Researcher: The target is the protein component of bacterial ribonuclease P: MAAQARGRRLSTPHFGLTLAPRPVGSPRLGLVVSRRLGKAVRRNRVKRLLREYFRRHRALLPPADIIIVARKGAAALSYGEVQAELNRLLLPRARSGEGEKT

The starting nanobody, numbered sequentially along its chain, is: QVQLVESGGGLVQAGGSLRLSCAASGSIFSYNNRGWYRQAPGKERELVAAILSDGSTEYADSVKGRFTISRDNAKNTVYLQMNSLKPEDTAVYYCNFHRWVFSEKGIYYYNYWGKGTPVTVSS

Here is the predicted structure of the unmutated complex.
Amino acid sequence: MAAQARGRRLSTPHFGLTLAPRPVGSPRLGLVVSRRLGKAVRRNRVKRLLREYFRRHRALLPPADIIIVARKGAAALSYGEVQAELNRLLLPRARSGEGEKT
Amino acid sequence: QVQLVESGGGLVQAGGSLRLSCAASGSIFSYNNRGWYRQAPGKERELVAAILSDGSTEYADSVKGRFTISRDNAKNTVYLQMNSLKPEDTAVYYCNFHRWVFSEKGIYYYNYWGKGTPVTVSS
């Protein structure tokens, strides 16, 4: 069963995200960083930034399988830029007692 | 409306212990994550400890081995046992409850924060 068939798809300028719910459990991260994004050093940097983001925010992330596909331009981002993009979708602000749709 | 009610903070000497508790009032929901963050003057808020719906825990490196998070699901309560306290642990401690709802209409995120309970550790 593919995560896309049961999950929700979201995107930012530099990342495609698929969230497949895990009703009980910790969030899990999957990464897709294609050779189109550059040399191995730059691809590995993107992977490290995404893993660091996940590590720092794991306690706040949805209980889902989170698949992140790096898109054109992602290799040029700083950690702060990665964090800002992903936070808009994965850590939306919500007022007490109100849901926020992502 | 859900309110988070914190208790257990205060002044304690280095080496001492405190136990924080935080209970959610209002409607009864299953929360995905419950946890504690802290903010010292002039610093950013940082994760201290969290317990997820599957019972797994996360701790900041600075508190591992000294702090223990636990929960009482029936009371929608989370606890933080703080042992071997250091002056560096001085901060306002905030509890945080998360609830994610996956539905056909979308993914909804409910994020609740307490008002904070001050902890001061004197040398």

Modeller: All structures and binding changes here are computed predictions, unconfirmed by measurement.

Researcher: Imagine the nanobody with D to Y at position 54 and N to Q at 111. How does its affinity compare?

Modeller: Lower, by prediction, so the starting design remains our template. Binder D54 in CDR2 hydrogen-bonds to target S26, while N111 in CDR3 only grazes the target. The variant has no reliable pose, leaving the cause unclear.

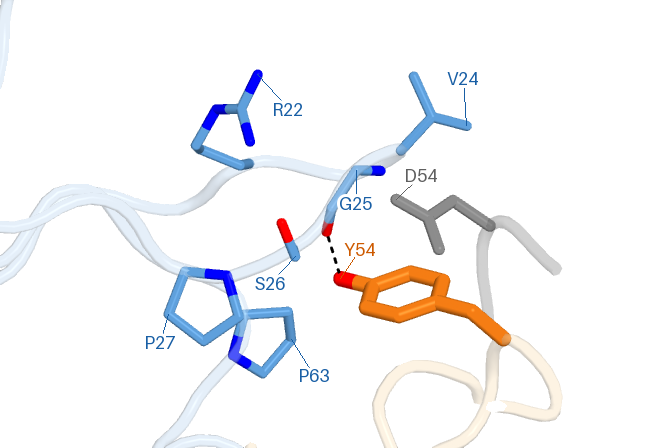
D to Y at 54 near target G25 and S26, with the old side chain gray, the new orange and target residues blue. In every panel, a dashed line is a polar contact in that particular model; the discussion ignores those that don't recur across predictions.

Researcher: Which way does affinity shift with S to D at 56, E to Y at 58, G to Y at 106 and N to Q at 111?

Modeller: Upward, as modelled, and this becomes the template. The binder repositions, and its salt bridge to target R58 passes from E58 to D56. The new tyrosines, Y58 and Y106, lie against target A59 and R6, while Q111 makes little contact. Keeping the charge pair while adding packing may help, but no substitution is isolated.

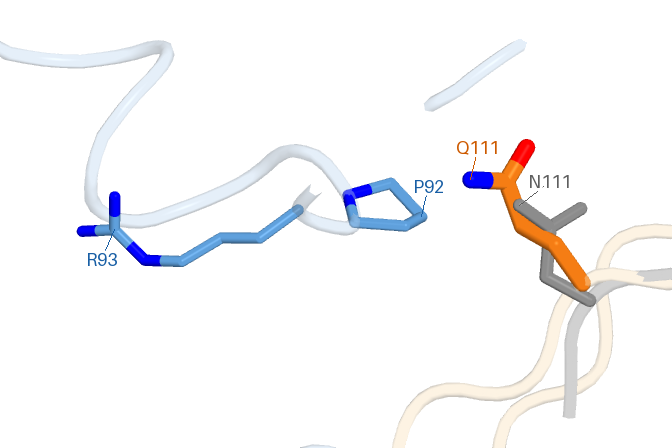
N to Q at 111 near target P92 and R93, with the old binder overlaid on the new pose.

Researcher: Is binding worse or better with Y to K at 110?

Modeller: Worse, the prediction says, so the template stays. This CDR3 tyrosine rests on target M1 and A3, whereas lysine finds no lasting contact. A ring probably suits those nonpolar residues better in this pose.

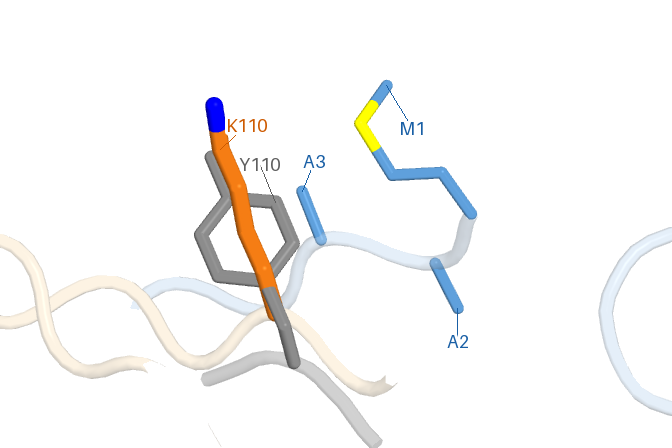
Y to K at 110 beside target M1, A2 and A3.

Researcher: Is the target bound less tightly after S to D at 103, E to T at 104, K to W at 105 and Y to N at 108?

Modeller: Yes, less tightly by prediction, and none is kept. In the template, the binder backbone at 103 and 105 hydrogen-bonds to target R8, and Y108 covers target A5. Without a dependable pose for the variant, the cause is unresolved.

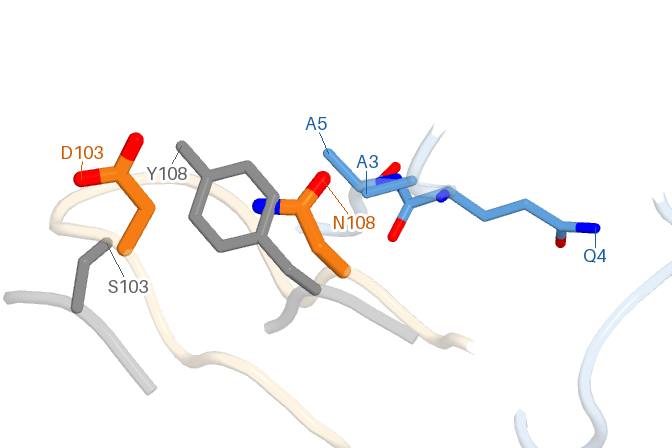
Y to N at 108 and S to D at 103, overlaid on the earlier pose, with target A3, Q4 and A5.

Researcher: Would F to I at 102, Y to R at 106, Y to N at 110 and Y to Q at 112 raise or lower binding?

Modeller: Lower it, most likely, and the template stands. These CDR3 rings all meet the target: F102 at P21, P63 and A64, the tyrosines at R6, M1 and A3. Losing so much aromatic surface may explain why no convincing pose emerges.

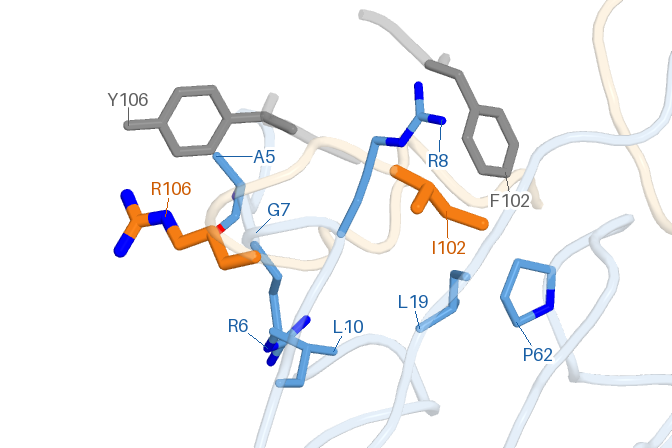
F to I at 102 and Y to R at 106, overlaid on the earlier pose, near target R6, R8 and L19.

Researcher: Suppose the only difference is F to M at 102. How does affinity compare?

Modeller: It is predicted lower, so phenylalanine stays. Methionine reaches the same target residues, P21, P63 and A64, though binder Y110 loses target M1. A flat, rigid ring plausibly fits those prolines better than a flexible chain.

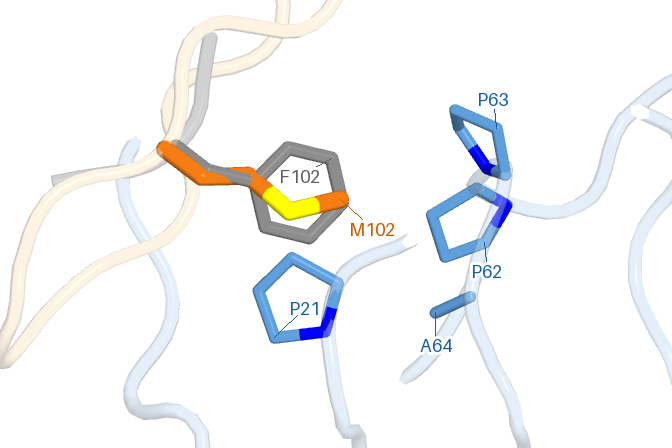
F to M at 102 among target P21, P62, P63 and A64.

Researcher: Where does affinity go with Y to F at 58 and I to V at 107?

Modeller: It likely stays level, and the template is unchanged. Binder F58 still meets target A59, suggesting the hydroxyl is dispensable here. Binder V107 no longer reaches target L19 but keeps its packing on R8 and backbone bond to R6.

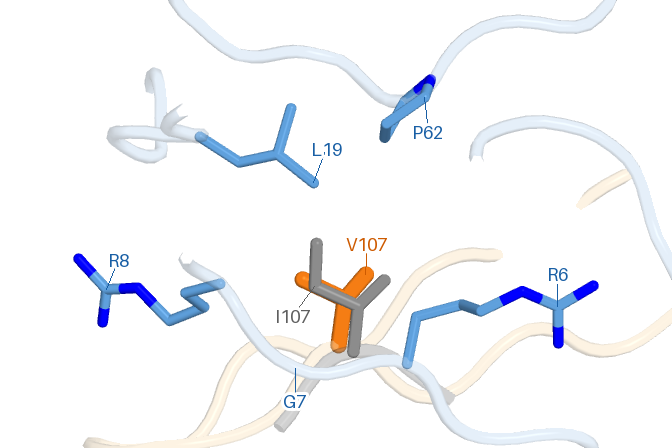
I to V at 107 near target R6, R8 and L19.

Researcher: Does Y to N at 31 make binding worse or better?

Modeller: Better, as computed, giving a new template. The CDR1 tyrosine packs against target P23 and hydrogen-bonds to its backbone, while asparagine only brushes P23 and P63. The contacts do not explain the gain.

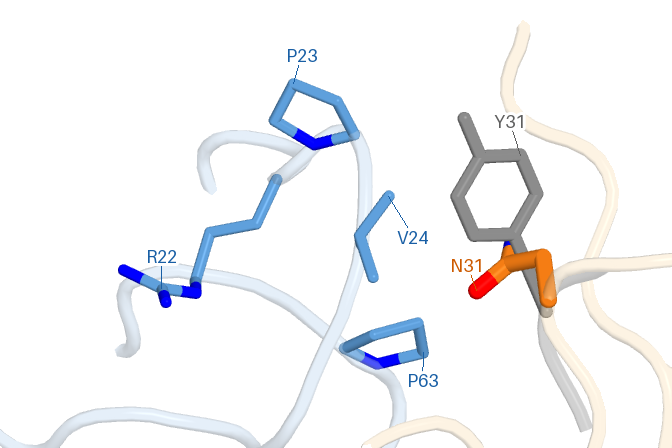
Y to N at 31 near target P23 and P63.

Researcher: Does the grip loosen with F to P at 102, Y to F at 106 and 108, and Y to G at 112?

Modeller: Yes, it is expected to, so all are dropped. Both new phenylalanines still pack, but binder P102 retains only target P21, and G112 loses target M1. Binder K105 also loses its backbone bond to target R8. These losses probably outweigh the contacts gained elsewhere.

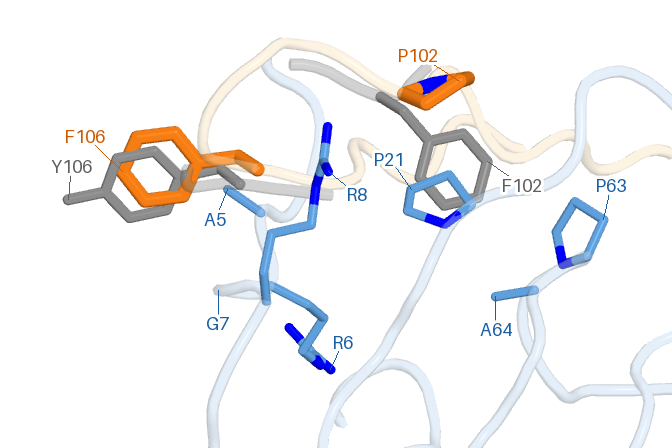
Y to F at 106 and F to P at 102 near target A5, R6 and P21.

Researcher: Should D to N at 56, Y to W at 58, F to Y at 102 and Y to T at 106 raise binding or lower it?

Modeller: Lower it, by prediction, and the template holds. Neutral binder N56 trades the salt bridge with target R58 for a hydrogen bond to S26, and binder T106 lets go of target R6 and G7. The larger rings still pack, but the pose moves and CDR3 loses backbone bonds to target R6 and R8. Any of these losses could contribute.

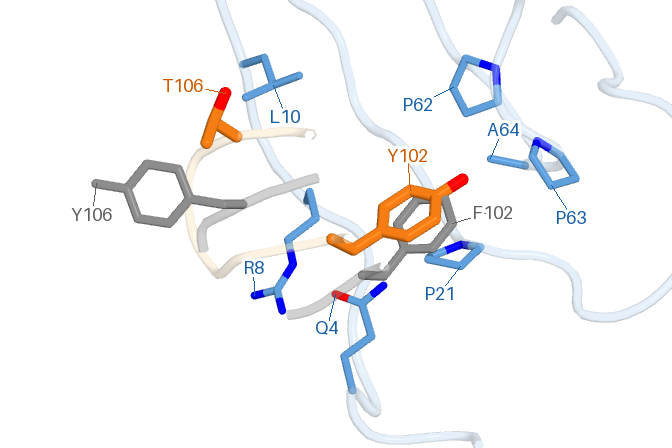
F to Y at 102 and Y to T at 106 near target R8 and P21, with the old binder overlaid on the new pose.

Researcher: Picture the template with just I to T at 107. How does affinity compare?

Modeller: Far lower in the prediction, with no trustworthy pose, so isoleucine stays. It nestles against target R8, L19 and P62. Similarly sized valine is tolerated in round 7, so threonine's polar hydroxyl is the likely problem in this greasy spot.

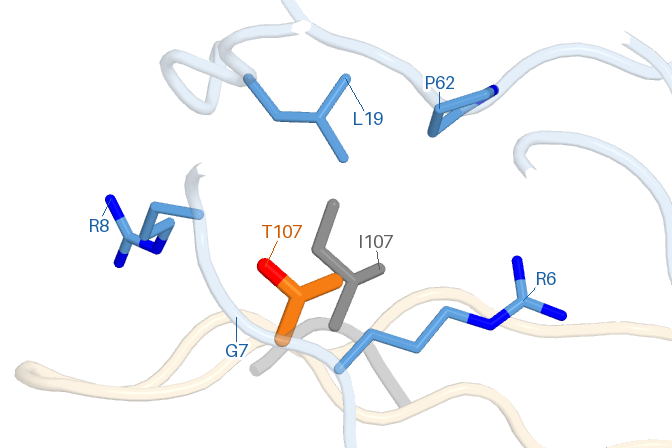
I to T at 107 near target R8, L19 and P62.

Researcher: In which direction do F to S at 29 and D to Y at 54 move affinity?

Modeller: Sharply downward, as modelled, and neither is kept. Binder D54 hydrogen-bonds to target S26. Binder F29 has no stable target contact, though it might support CDR1. No credible pose results, so their effects cannot be separated.

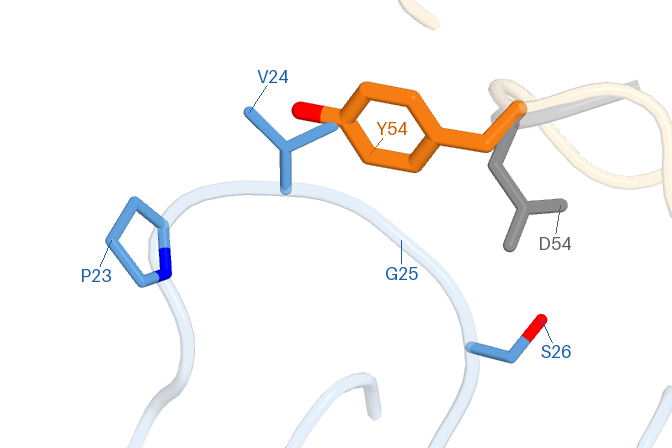
D to Y at 54, overlaid on the earlier pose, beside target P23 to S26.

Researcher: Is binding worse or better with L to N at 52 and Y to K at 110?

Modeller: Predicted binding is better, and both enter the template. In CDR2, N52 keeps target A59 but releases S26, while binder K110 again gives up target M1 and A3. The pose shifts, bringing binder Y37 against target A94 and binder D56 against target R58 and A59. Since the lysine alone is unfavorable in round 3, its effect may depend on the pose.

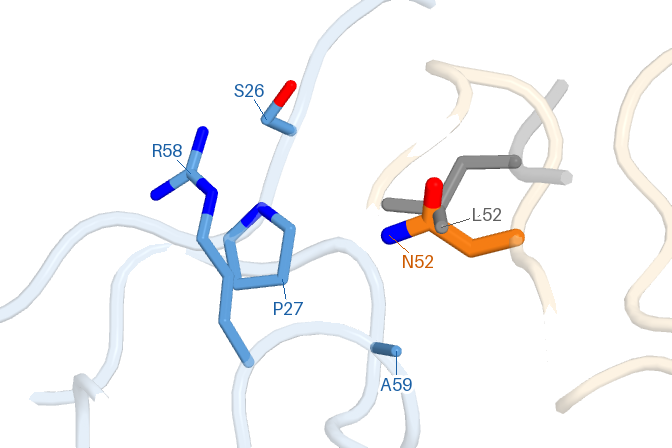
L to N at 52 near target S26 and A59.

Researcher: Is the target held less tightly after F to L at 102 and Y to M at 109?

Modeller: Yes, by prediction, so both rings stay. Binder L102 keeps target P21 but loses P63 and A64. Binder M109 packs against target L91 and P92 but cannot replace tyrosine's hydrogen bond to the R93 backbone. Either loss could matter.

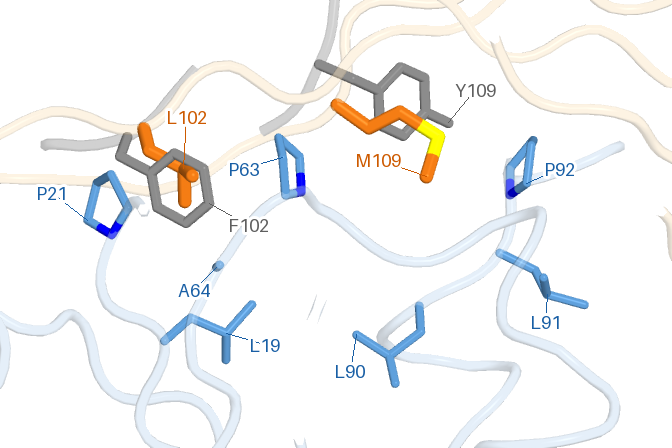
Y to M at 109 and F to L at 102 near target P21, P63 and P92.

Researcher: Would A to V at 50 raise or lower binding?

Modeller: Most likely neither, so alanine remains. Valine turns a glancing CDR2 contact with target A59 and L60 into real packing, which apparently fits but adds little.

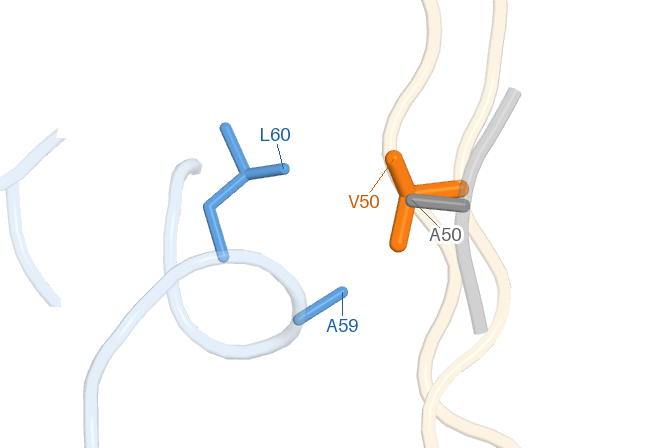
A to V at 50 beside target A59 and L60.

Researcher: Take K to R at 105 with I to V at 107. How does affinity compare?

Modeller: Comparable, as computed, and the template stays. Either basic side chain only skims target R8. Binder V107 again loses target L19 and keeps R8, now adding backbone bonds to target T102. A smaller hydrophobic residue seems sufficient.

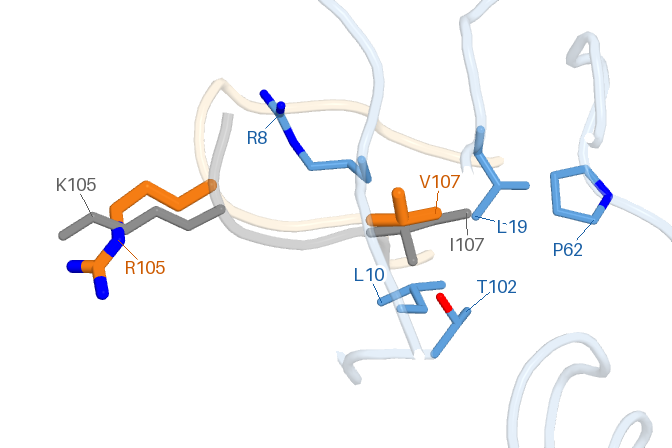
I to V at 107 and K to R at 105 near target R8, L19 and T102.

Researcher: Which way does affinity move with N to V at 33 and D to Y at 54?

Modeller: Upward, by prediction, and both are carried forward. Binder V33 only grazes target A59 and L60. Binder Y54 lies along target G25 and S26 and hydrogen-bonds to the G25 backbone, while binder D56 takes over bonding to S26. The same tyrosine appears in the unfavorable rounds 1 and 12, so its value probably depends on the accompanying residues or the pose.

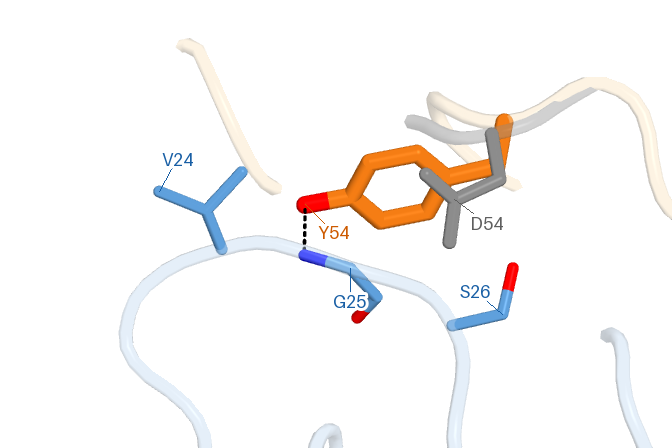
D to Y at 54 beside target V24, G25 and S26.

Researcher: Do D to S at 56 and F to Q at 102 leave binding worse or better?

Modeller: Much worse, as modelled, so both are discarded. Binder S56 loses the salt bridge to target R58 and the hydrogen bond to S26. Polar binder Q102 hardly reaches target P21 and leaves P63. Two apparent anchors go at once, and new contacts elsewhere do not seem to compensate.

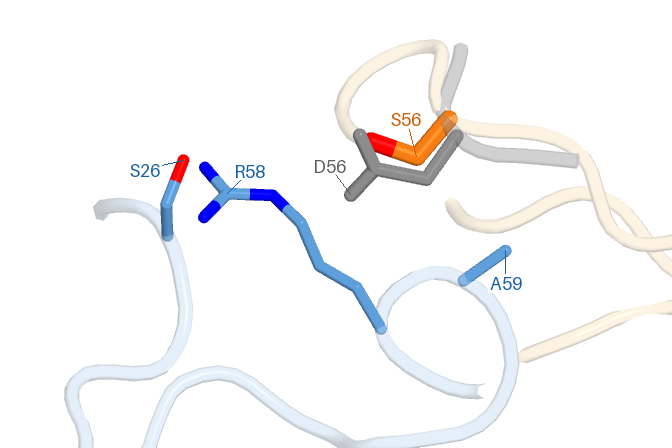
D to S at 56 near target S26, R58 and A59.

Researcher: Is binding less tight after H to V at 98 and V to L at 101?

Modeller: No, it is predicted tighter, and this becomes the template. In CDR3, V98 meets target P92 as histidine does, and position 101 has no steady target contact either way. Binder N31 and F102 gain contacts with target P23, and binder Y54 with target V24, so the benefit may be indirect.

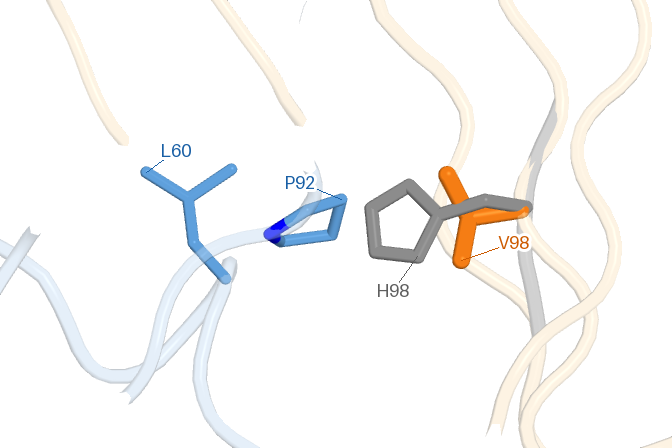
H to V at 98 near target L60 and P92.

Researcher: Which design is best overall?

Modeller: That one, combining rounds 2, 8, 13, 17 and 19. It has a confidently modelled interface and is predicted to bind far better than the start: QVQLVESGGGLVQAGGSLRLSCAASGSIFSNNVRGWYRQAPGKERELVAAINSYGDTYYADSVKGRFTISRDNAKNTVYLQMNSLKPEDTAVYYCNFVRWLFSEKYIYYKQYWGKGTPVTVSS

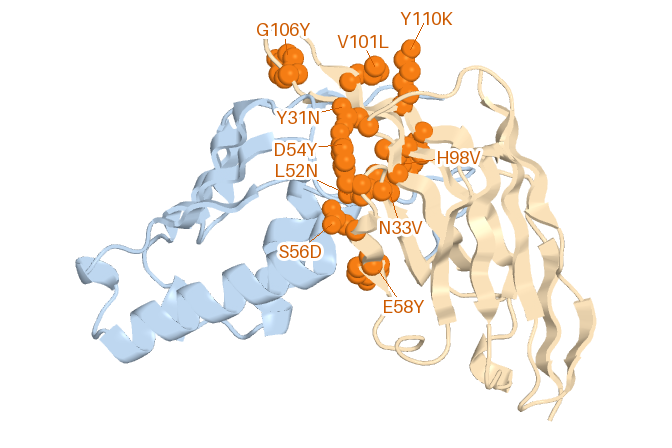
The final complex, target pale blue and binder pale orange, with side chains that differ from the start as orange spheres.

Researcher: What does this target want from a binder?

Modeller: The predictions favor a hydrophobic, aromatic CDR3. Binder W100 and F102 cover the target's proline-rich surface around P21 and P63, and position 107 needs a nonpolar side chain such as isoleucine or valine. Tyrosines at binder 106, 108, 109 and 112 line the target's N-terminal stretch, supported by backbone hydrogen bonds, with Y109 also reaching target P92 and R93.

In CDR2, they favor aspartate at 56 to pair with target R58, an aromatic at 58 near target L60 and, in the final context, tyrosine at 54 along target V24 to S26.

They argue against a polar residue at 107, removing several CDR3 rings together, or replacing F102 or D56, although those two mostly change alongside other residues and only methionine at 102 is tested alone.